Interviewer: The target is arsenate reductase ArsC from Pseudomonadota, with this sequence: MSDRVFNVLFLCKGNSARSIIAEAYLRSRNNSRLRAFSAGSTPLGYVQPLALDVLREAGVSTEGLRSKSWNEFSGPNAPVMDLVINLCEETRGEDCPSWPGRPATAYWAIPDPAAIKGTEIQKRVAYAHALTYLKRRADFLEHFSPEQLANLARHKYTGPSLDDDQGATA

The starting minibinder is: SKEEKIEKLIEKLAEKLEEAKANAFSPKAEELQEEVFEVKDEVIDEIEEAGDEAKGFKKPLAKIAFEFMVLEIEVYNYHHHHH

The two are predicted to dock like this:
């Protein structure tokens, strides 16, 4: 029987909207077997006010949320991630760092609500849709058994690494 | 019935998942994964609309969702292993 907490890192570019919403939502579930984090490749340095609004309206705590670099999760003192969920569509999939423990990675392609141009109402609707989308996907993590979570944790990232890239010249 | 509709959607979801698995390492892999997501969202919509009558479908759906997560990880690894 495994008592180990399953660590999930949600990534987006700015760490100001999508990944923040995912982290906050999963944290609000208070599942003792899961712990949520978020980071960005190019952090904006602040959380979008509309992301905070949609979370508060849904009764989700916004305490402690901040925009931060994914470099905080690649150092030796960082918690070891078991799963990375990339929420950003990257045109180049090769910019992902080598995380400690080489966690499994998956894409959850989701439109960036912060990129929506239009009325205040249209923007708020986009943030509400992002929350709904992320809830639907994140809720299944809570239904996975400890055995299933352990299985996911063993699916290591095998993308560009020192071992895989040493023979490649392009 | 609502239950029959949900059953057929779950069958469609399982079929889409098998198609995505069969093509996991082809150029169509990401497109097929998007199709799985779309059908999964449709199943969730119907379960939520049906309410208590549909509670029994959550466990079969969770099993398919786990298999899809494994597939998502495997496709990600393949896609980035060859770059």
């Amino acid at each position: 029987m495994s008592d180990r907490v399953f660590n999930v890192l949600f990534l987006c570019k700015g760490n100001s909207a999508r990944s923040i919403i995912a982290e906050a939502y999963l944290r609000s579930r208070n599942n003792s077997r899961l712990r949520a984090f978020s980071a960005g490749s190019t952090p904006l340095g602040y959380v979008q006010p509309l992301a905070l609004d949609v979370l508060r309206e849904a009764g989700v705590s916004t305490e402690g949320l901040r925009s931060k670099s994914w470099n905080e999760f690649s150092g030796p003192n960082a918690p070891v991630m078991d799963l990375v969920i990339n929420l950003c569509e990257e045109t180049r999939g090769e910019d992902c760092p080598s995380w400690p423990g080489r966690p499994a990675t998956a894409y959850w392609a989701i439109p960036d609500p912060a990129a929506i141009k239009g009325t205040e109402i249209q923007k708020r609707v986009a943030y509400a849709h992002a929350l709904t989308y992320l809830k639907r996907r994140a809720d299944f993590l809570e239904h996975f058994s400890p055995e299933q979570l352990a299985n996911l944790a063993r699916h290591k990232y095998t993308g560009p690494s020192l071992d895989d890239d040493q023979g490649a010249t392009a | 019935s609502k239950e029959e509709k949900i059953e057929k959607l779950i069958e469609k979801l399982a079929e889409k998942l098998e198609e995505a698995k069969a093509n996991a390492f082809s150029p169509k892999a990401e497109e097929l994964q998007e199709e799985v997501f779309e059908v999964k969202d449709e199943v969730i919509d119907e379960i939520e609309e049906a309410g208590d009558e549909a509670k029994g479908f959550k466990k079969p759906l969770a099993k398919i969702a786990f298999e899809f997560m494994v597939l998502e990880i495997e496709v990600y690894n393949y896609h980035h292993h060859h770059h």

Designer: Every structure and binding outcome here comes from computation, not from experimental measurement.

Interviewer: With alanine in place of the binder's Ile44, does the mutant hold onto the target as well as before?

Designer: Yes, about as well, by prediction. Ile44 rests against the target's Arg136 and Phe140, while the short alanine keeps no steady contact. The binder's Glu72 also loses its hydrogen bond to target Trp108. Isoleucine's packing apparently adds little, and the starting design remains the current lead.

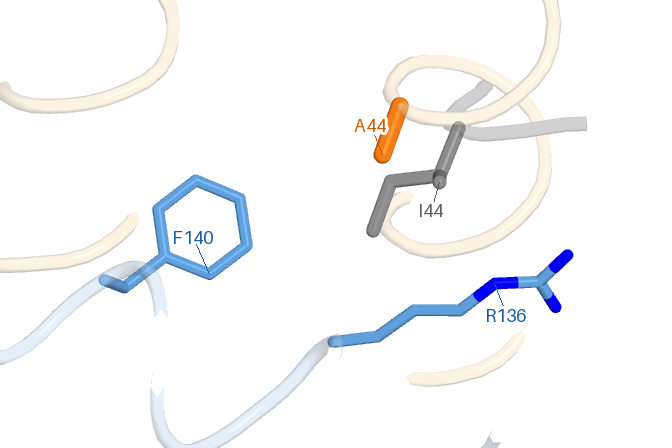
Alanine in place of Ile44 near Arg136 and Phe140, with the old side chain gray, the new one orange and target residues blue. Each close-up shows one of several predicted models, with close polar atoms joined by dashes; the description keeps to bonds found in a majority of the models.

Interviewer: Tighter or looser binding with lysine in place of Tyr76?

Designer: Far looser, as predicted, so tyrosine stays. Its ring lies against the target's Thr105, Tyr107 and Tyr157, whereas the lysine mutant cannot be placed reliably on the target. A flexible, charged chain probably cannot replace that broad aromatic surface.

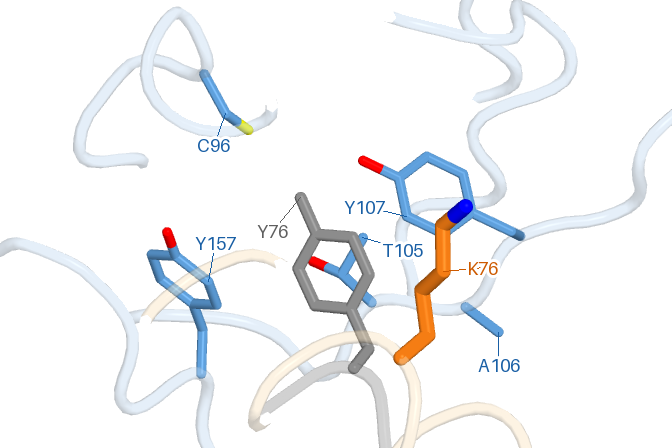
Lysine in place of Tyr76, laid onto the earlier pose, with target Thr105, Tyr107 and Tyr157.

Interviewer: Does lysine in place of Glu74 make the binder less sticky?

Designer: No, it is predicted to be stickier. Glutamate only grazes the target's His155, while lysine settles against it. The longer hydrocarbon stem may help, as may the reversed charge. This mutant becomes the current lead.

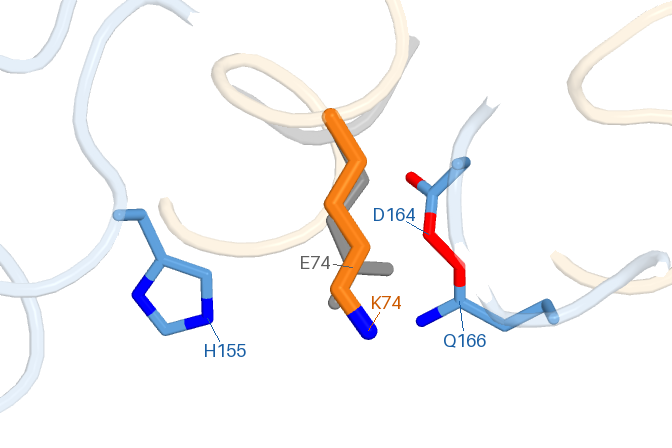
Lysine in place of Glu74, with target His155, Asp164 and Gln166.

Interviewer: Is leucine in place of Ala65 a gain or a loss?

Designer: A wash, in the prediction. Leucine keeps alanine's contact with target Phe140 and also reaches Phe144, but the binder's Ile44 loses touch with target Arg136 and Phe140. The salt bridge to target Arg137 passes from the binder's Asp41 to Glu34. These trades may cancel out, and the current lead keeps alanine.

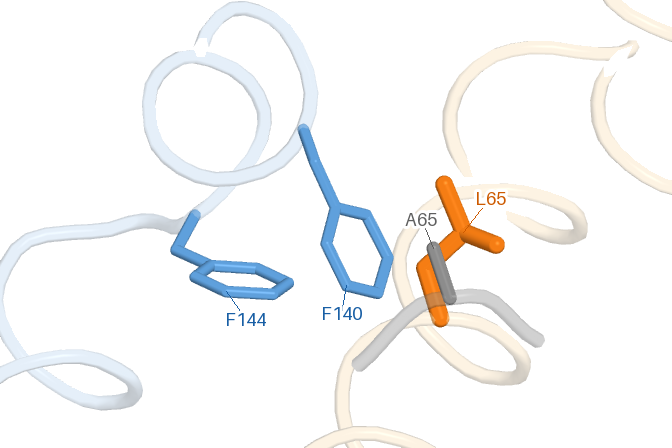
Leucine in place of Ala65, with target Phe140 and Phe144.

Interviewer: Is leucine in place of Phe37, together with lysine in place of Met69, an upgrade?

Designer: No, a large predicted downgrade, and neither is kept. Phe37 leans on target Arg137, and Met69 nestles among the target's Leu83, Trp108 and Leu152. The mutant has no trustworthy bound position. Burying a charge among those greasy side chains is a plausible cause, but losing the ring could matter too.

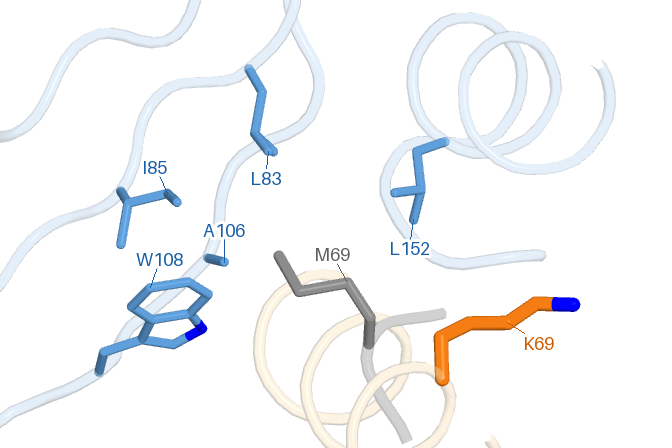
Lysine in place of Met69, with target Leu83, Trp108 and Leu152.

Interviewer: With arginine in place of Asn77, does the binder hold on as well?

Designer: No, it is expected to hold less well. Asparagine hydrogen-bonds to the backbone of the target's Lys156 and Thr158 and rests against Tyr157. Arginine merely brushes that loop, and the lost bonds probably account for the drop. The current lead stands.

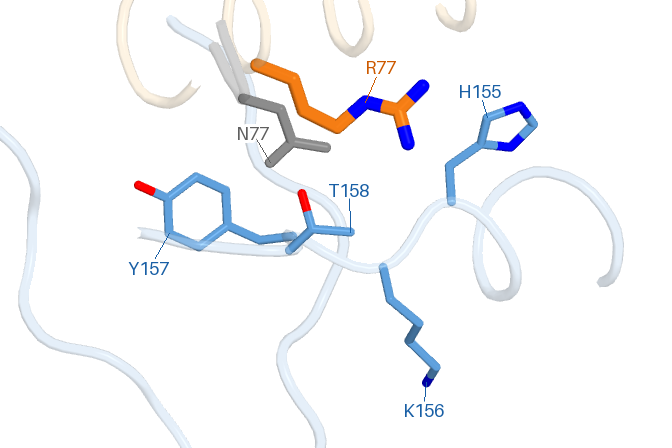
Arginine in place of Asn77, with target His155, Lys156, Tyr157 and Thr158.

Interviewer: Tighter or looser with leucine in place of Ile44 plus arginine in place of Asn77?

Designer: Tighter, as modelled. Leucine meets target Arg136 and Phe140, just as isoleucine does. This time arginine bonds to the backbone of target Lys156 and lies against Tyr157, while the binder's Phe37 gains target Tyr133 and Arg136. Since arginine alone hurts, leucine seems to make the difference, perhaps by seating the helices so that arginine fits. Both changes join Lys74 in the current lead.

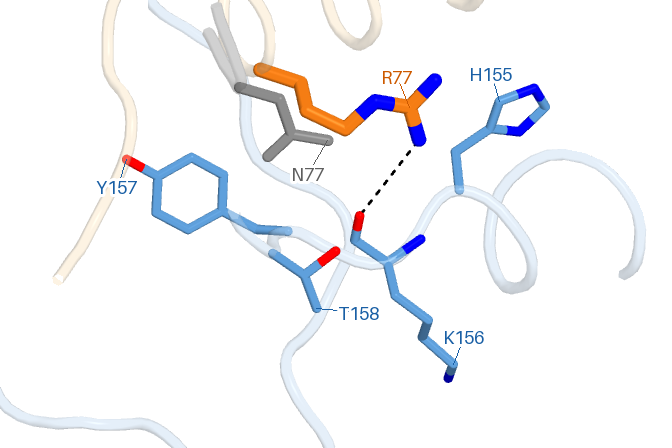
Arginine in place of Asn77 in the double mutant, with target Lys156, Tyr157 and Thr158.

Interviewer: Is the binder less sticky with valine in place of Leu61 and asparagine in place of Arg77?

Designer: Yes, less sticky by prediction, so both are dropped. Asparagine regains the backbone bond to target Thr158, but the shorter valine loses leucine's contact with target Phe140. The binder's Glu30 also comes near target Glu89, a like charge. Lost packing may contribute, though the two changes cannot be separated.

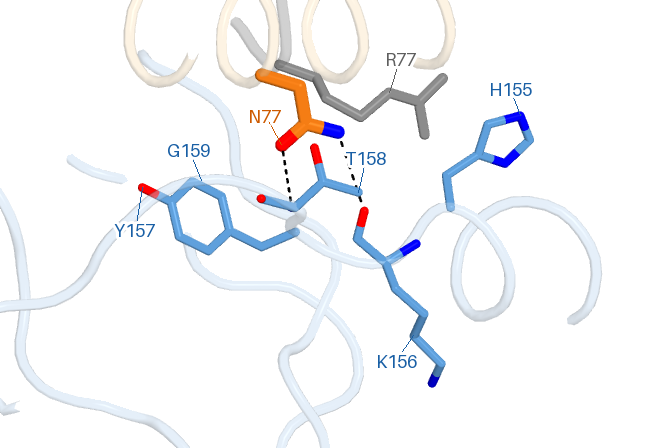
Asparagine in place of Arg77, with target Lys156, Tyr157 and Thr158.

Interviewer: Gain or loss from leucine in place of Phe66 and tyrosine in place of His79?

Designer: A large computed loss, and the current lead stands. Phe66 spans the target's Phe144, Gln148, Asn151 and Leu152. Leucine retains only Leu152, and the binder shifts position. Neither residue at 79 has a steady contact, so the missing ring at 66 is a suspect, though unproven.

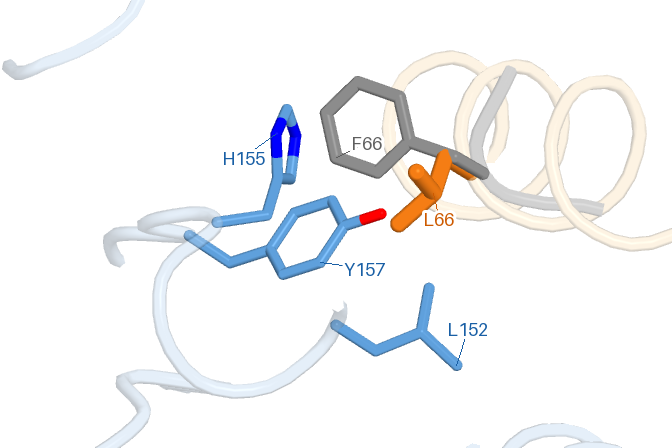
Leucine in place of Phe66, with the old binder laid onto the new pose near target Leu152, His155 and Tyr157.

Interviewer: Is aspartate in place of Phe68 an upgrade?

Designer: No, a steep predicted downgrade, so it is discarded. Phenylalanine only skims target Arg137, and aspartate forms no steady contact despite its opposite charge. The binder's Phe37 also loses target Tyr133 and Arg136. So slight a direct contact hardly explains the drop; Phe68 may instead support the binder's own helix packing.

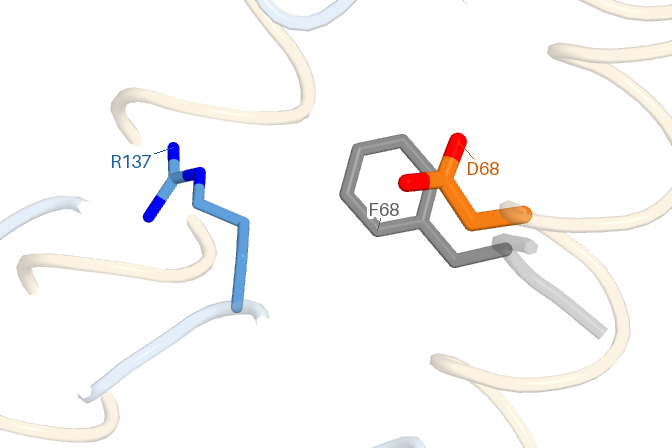
Aspartate in place of Phe68, with target Arg137.

Interviewer: With leucine in place of Ile47 and glutamine in place of Glu72, is the hold as good?

Designer: No, the predicted hold is weaker, and neither is kept. Position 47 has no steady target contact either way. Glutamine preserves glutamate's hydrogen bond to target Trp108 but, being neutral, gives up the salt bridge to Arg137. That could be the cost, although an effect of Leu47 is possible.

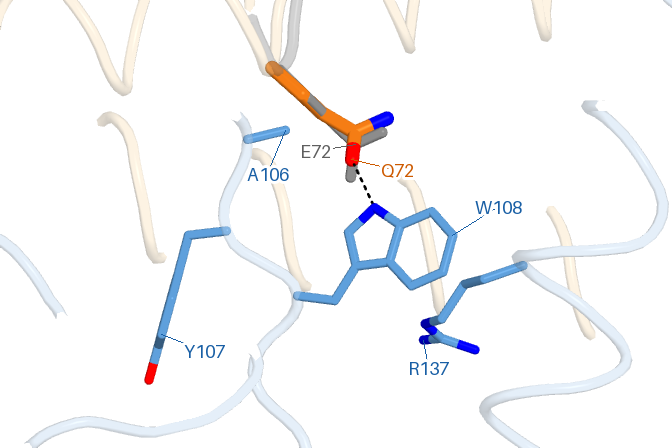
Glutamine in place of Glu72, with target Trp108 and Arg137.

Interviewer: Tighter or looser with phenylalanine in place of Leu61 and tyrosine in place of His79?

Designer: Much looser, in the model. Phenylalanine meets target His143 instead of Phe140, and tyrosine just grazes the target's Arg92 and Tyr107. The binder shifts, and its Glu30 loses a salt bridge to target Arg92. The ring may be too bulky at 61, but tyrosine could share the blame. Both are dropped.

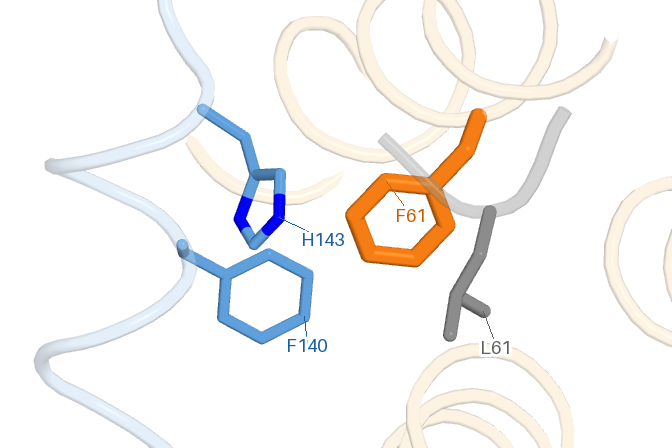
Phenylalanine in place of Leu61, with target Phe140 and His143.

Interviewer: Do leucine in place of Ala62 and isoleucine in place of Glu72 make it less sticky?

Designer: Yes, it is predicted to be far less sticky, so the current lead stands. Leucine extends alanine's contact with target Phe140 to His143 and Phe144. Isoleucine touches the target's Ala106 and Trp108 but makes neither of glutamate's polar bonds, and the binder's Tyr76 loses a hydrogen bond to target Asn86. Extra hydrophobic contact apparently does not compensate, and may crowd the interface.

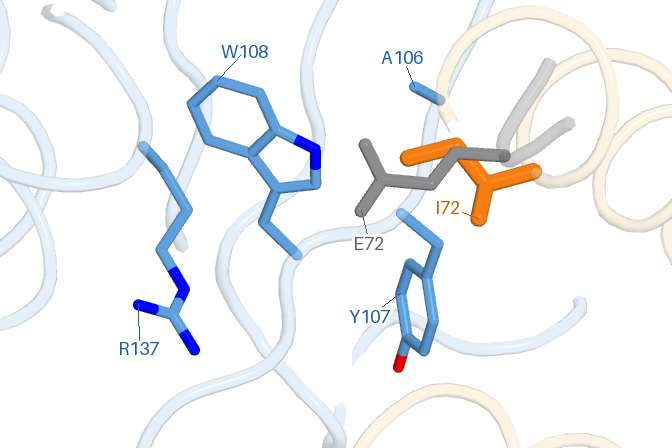
Isoleucine in place of Glu72, with target Ala106, Trp108 and Arg137.

Interviewer: Gain or loss from leucine in place of Ala65 with glutamine in place of Glu72?

Designer: A predicted loss, and neither carries forward. Leucine adds target His143 to its Phe140 contact, the binder shifts, and glutamine again keeps the bond to target Trp108 without the Arg137 salt bridge. Leu65 alone is neutral in an earlier design, which hints that the charge at 72 matters.

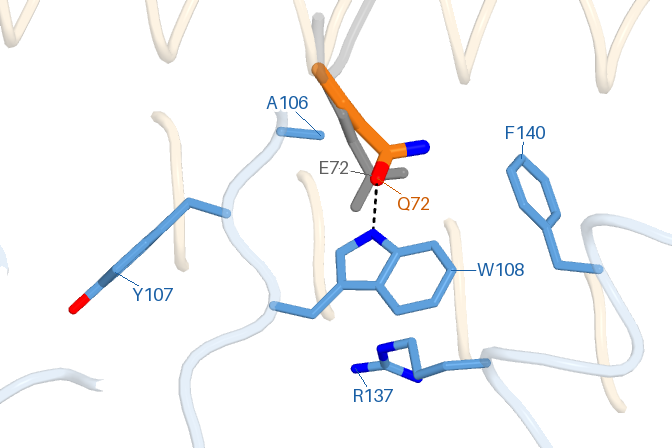
Glutamine in place of Glu72, with target Trp108, Arg137 and Phe140.

Interviewer: Is tyrosine in place of His79, on its own, an upgrade?

Designer: No, a computed downgrade, so histidine stays. Neither side chain steadily touches the target, so local contacts don't explain it. Farther away, the binder's Phe37 loses target Tyr133 and Arg136, and its Asp41 loses a salt bridge to Arg136. The drop is smaller than when Leu66 or Phe61 accompanies tyrosine, suggesting that each does harm of its own.

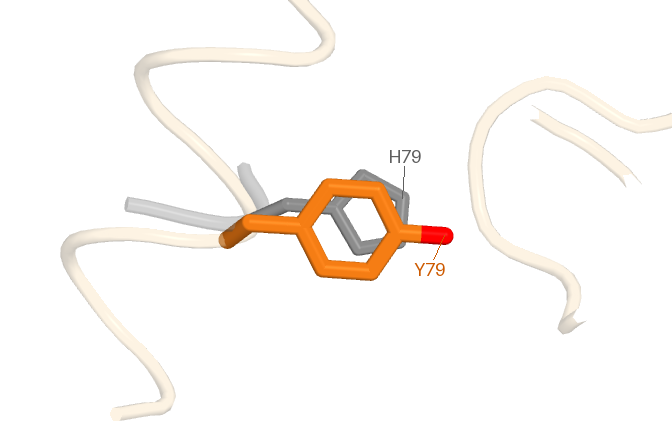
Tyrosine in place of His79, with no target residue close enough to be drawn.

Interviewer: With asparagine in place of His81, does the binder hold on as well?

Designer: No, far less well by prediction, and the change is dropped. His81 makes a backbone hydrogen bond with target Tyr157 and rests against Pro160. Asparagine touches Gly159 instead, and the bond is gone. The histidine ring may position the binder's tail along this target loop.

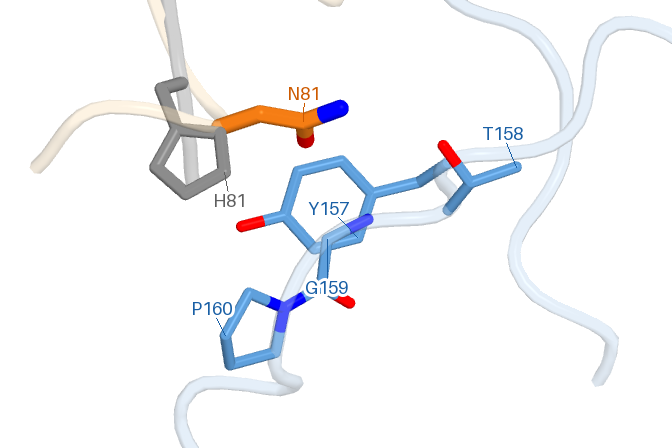
Asparagine in place of His81, with target Tyr157, Gly159 and Pro160.

Interviewer: Tighter or looser with tyrosine in place of His79 and asparagine in place of His81 together?

Designer: Far looser, as modelled, so neither is kept. Tyrosine brushes target Arg92. Asparagine retains the contact with target Pro160 but again lacks the backbone bond to Tyr157. That bond is missing in both Asn81 mutants, so it may matter more than touching the proline.

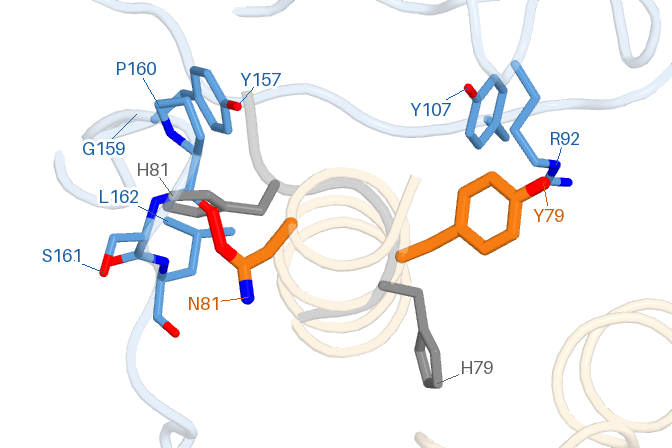
Tyrosine in place of His79 and asparagine in place of His81, with target Arg92, Tyr157 and Pro160.

Interviewer: Which design comes out best overall?

Designer: The one with leucine in place of Ile44, lysine in place of Glu74 and arginine in place of Asn77. It is predicted to bind far better than the start, with a confidently modelled interface.

Its sequence is: SKEEKIEKLIEKLAEKLEEAKANAFSPKAEELQEEVFEVKDEVLDEIEEAGDEAKGFKKPLAKIAFEFMVLEIKVYRYHHHHH

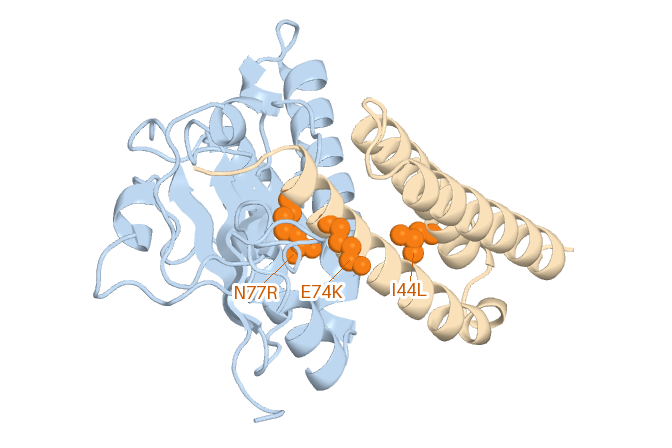
The whole final complex, with the target pale blue, the binder pale orange and the side chains that differ from the start as orange spheres.

Interviewer: What does this target want from a binder?

Designer: The predictions favor a closely fitted hydrophobic center. The binder's Leu44, Leu61, Ala62 and Ala65 gather around target Phe140, Phe66 covers Phe144 and Leu152, and Met69 and Ile73 meet Leu83 and Leu152. Aromatic rings suit binder positions 37 and 76, with Tyr76 reaching the target's Tyr107 and Tyr157.

Around that center, they favor acidic side chains facing the target's arginines: the binder's Glu30 toward Arg92, Glu34 and Glu72 toward Arg137, and Asp41, Asp45 and Glu48 toward Arg136. Most of those are never varied, so their value is inferred from contacts. Lysine is preferred at binder position 74, and Arg77 is favored only alongside Leu44. Together with the histidine tail, especially His81, that arginine holds the target loop around Tyr157.

The predictions argue against lysine at 76 and, less certainly because the changes come in pairs, against a charge at 69, a smaller residue at 66, resizing Leu61 or neutralizing Glu72. They also favor keeping the binder's Phe68 and His79, although both make little or no contact with the target.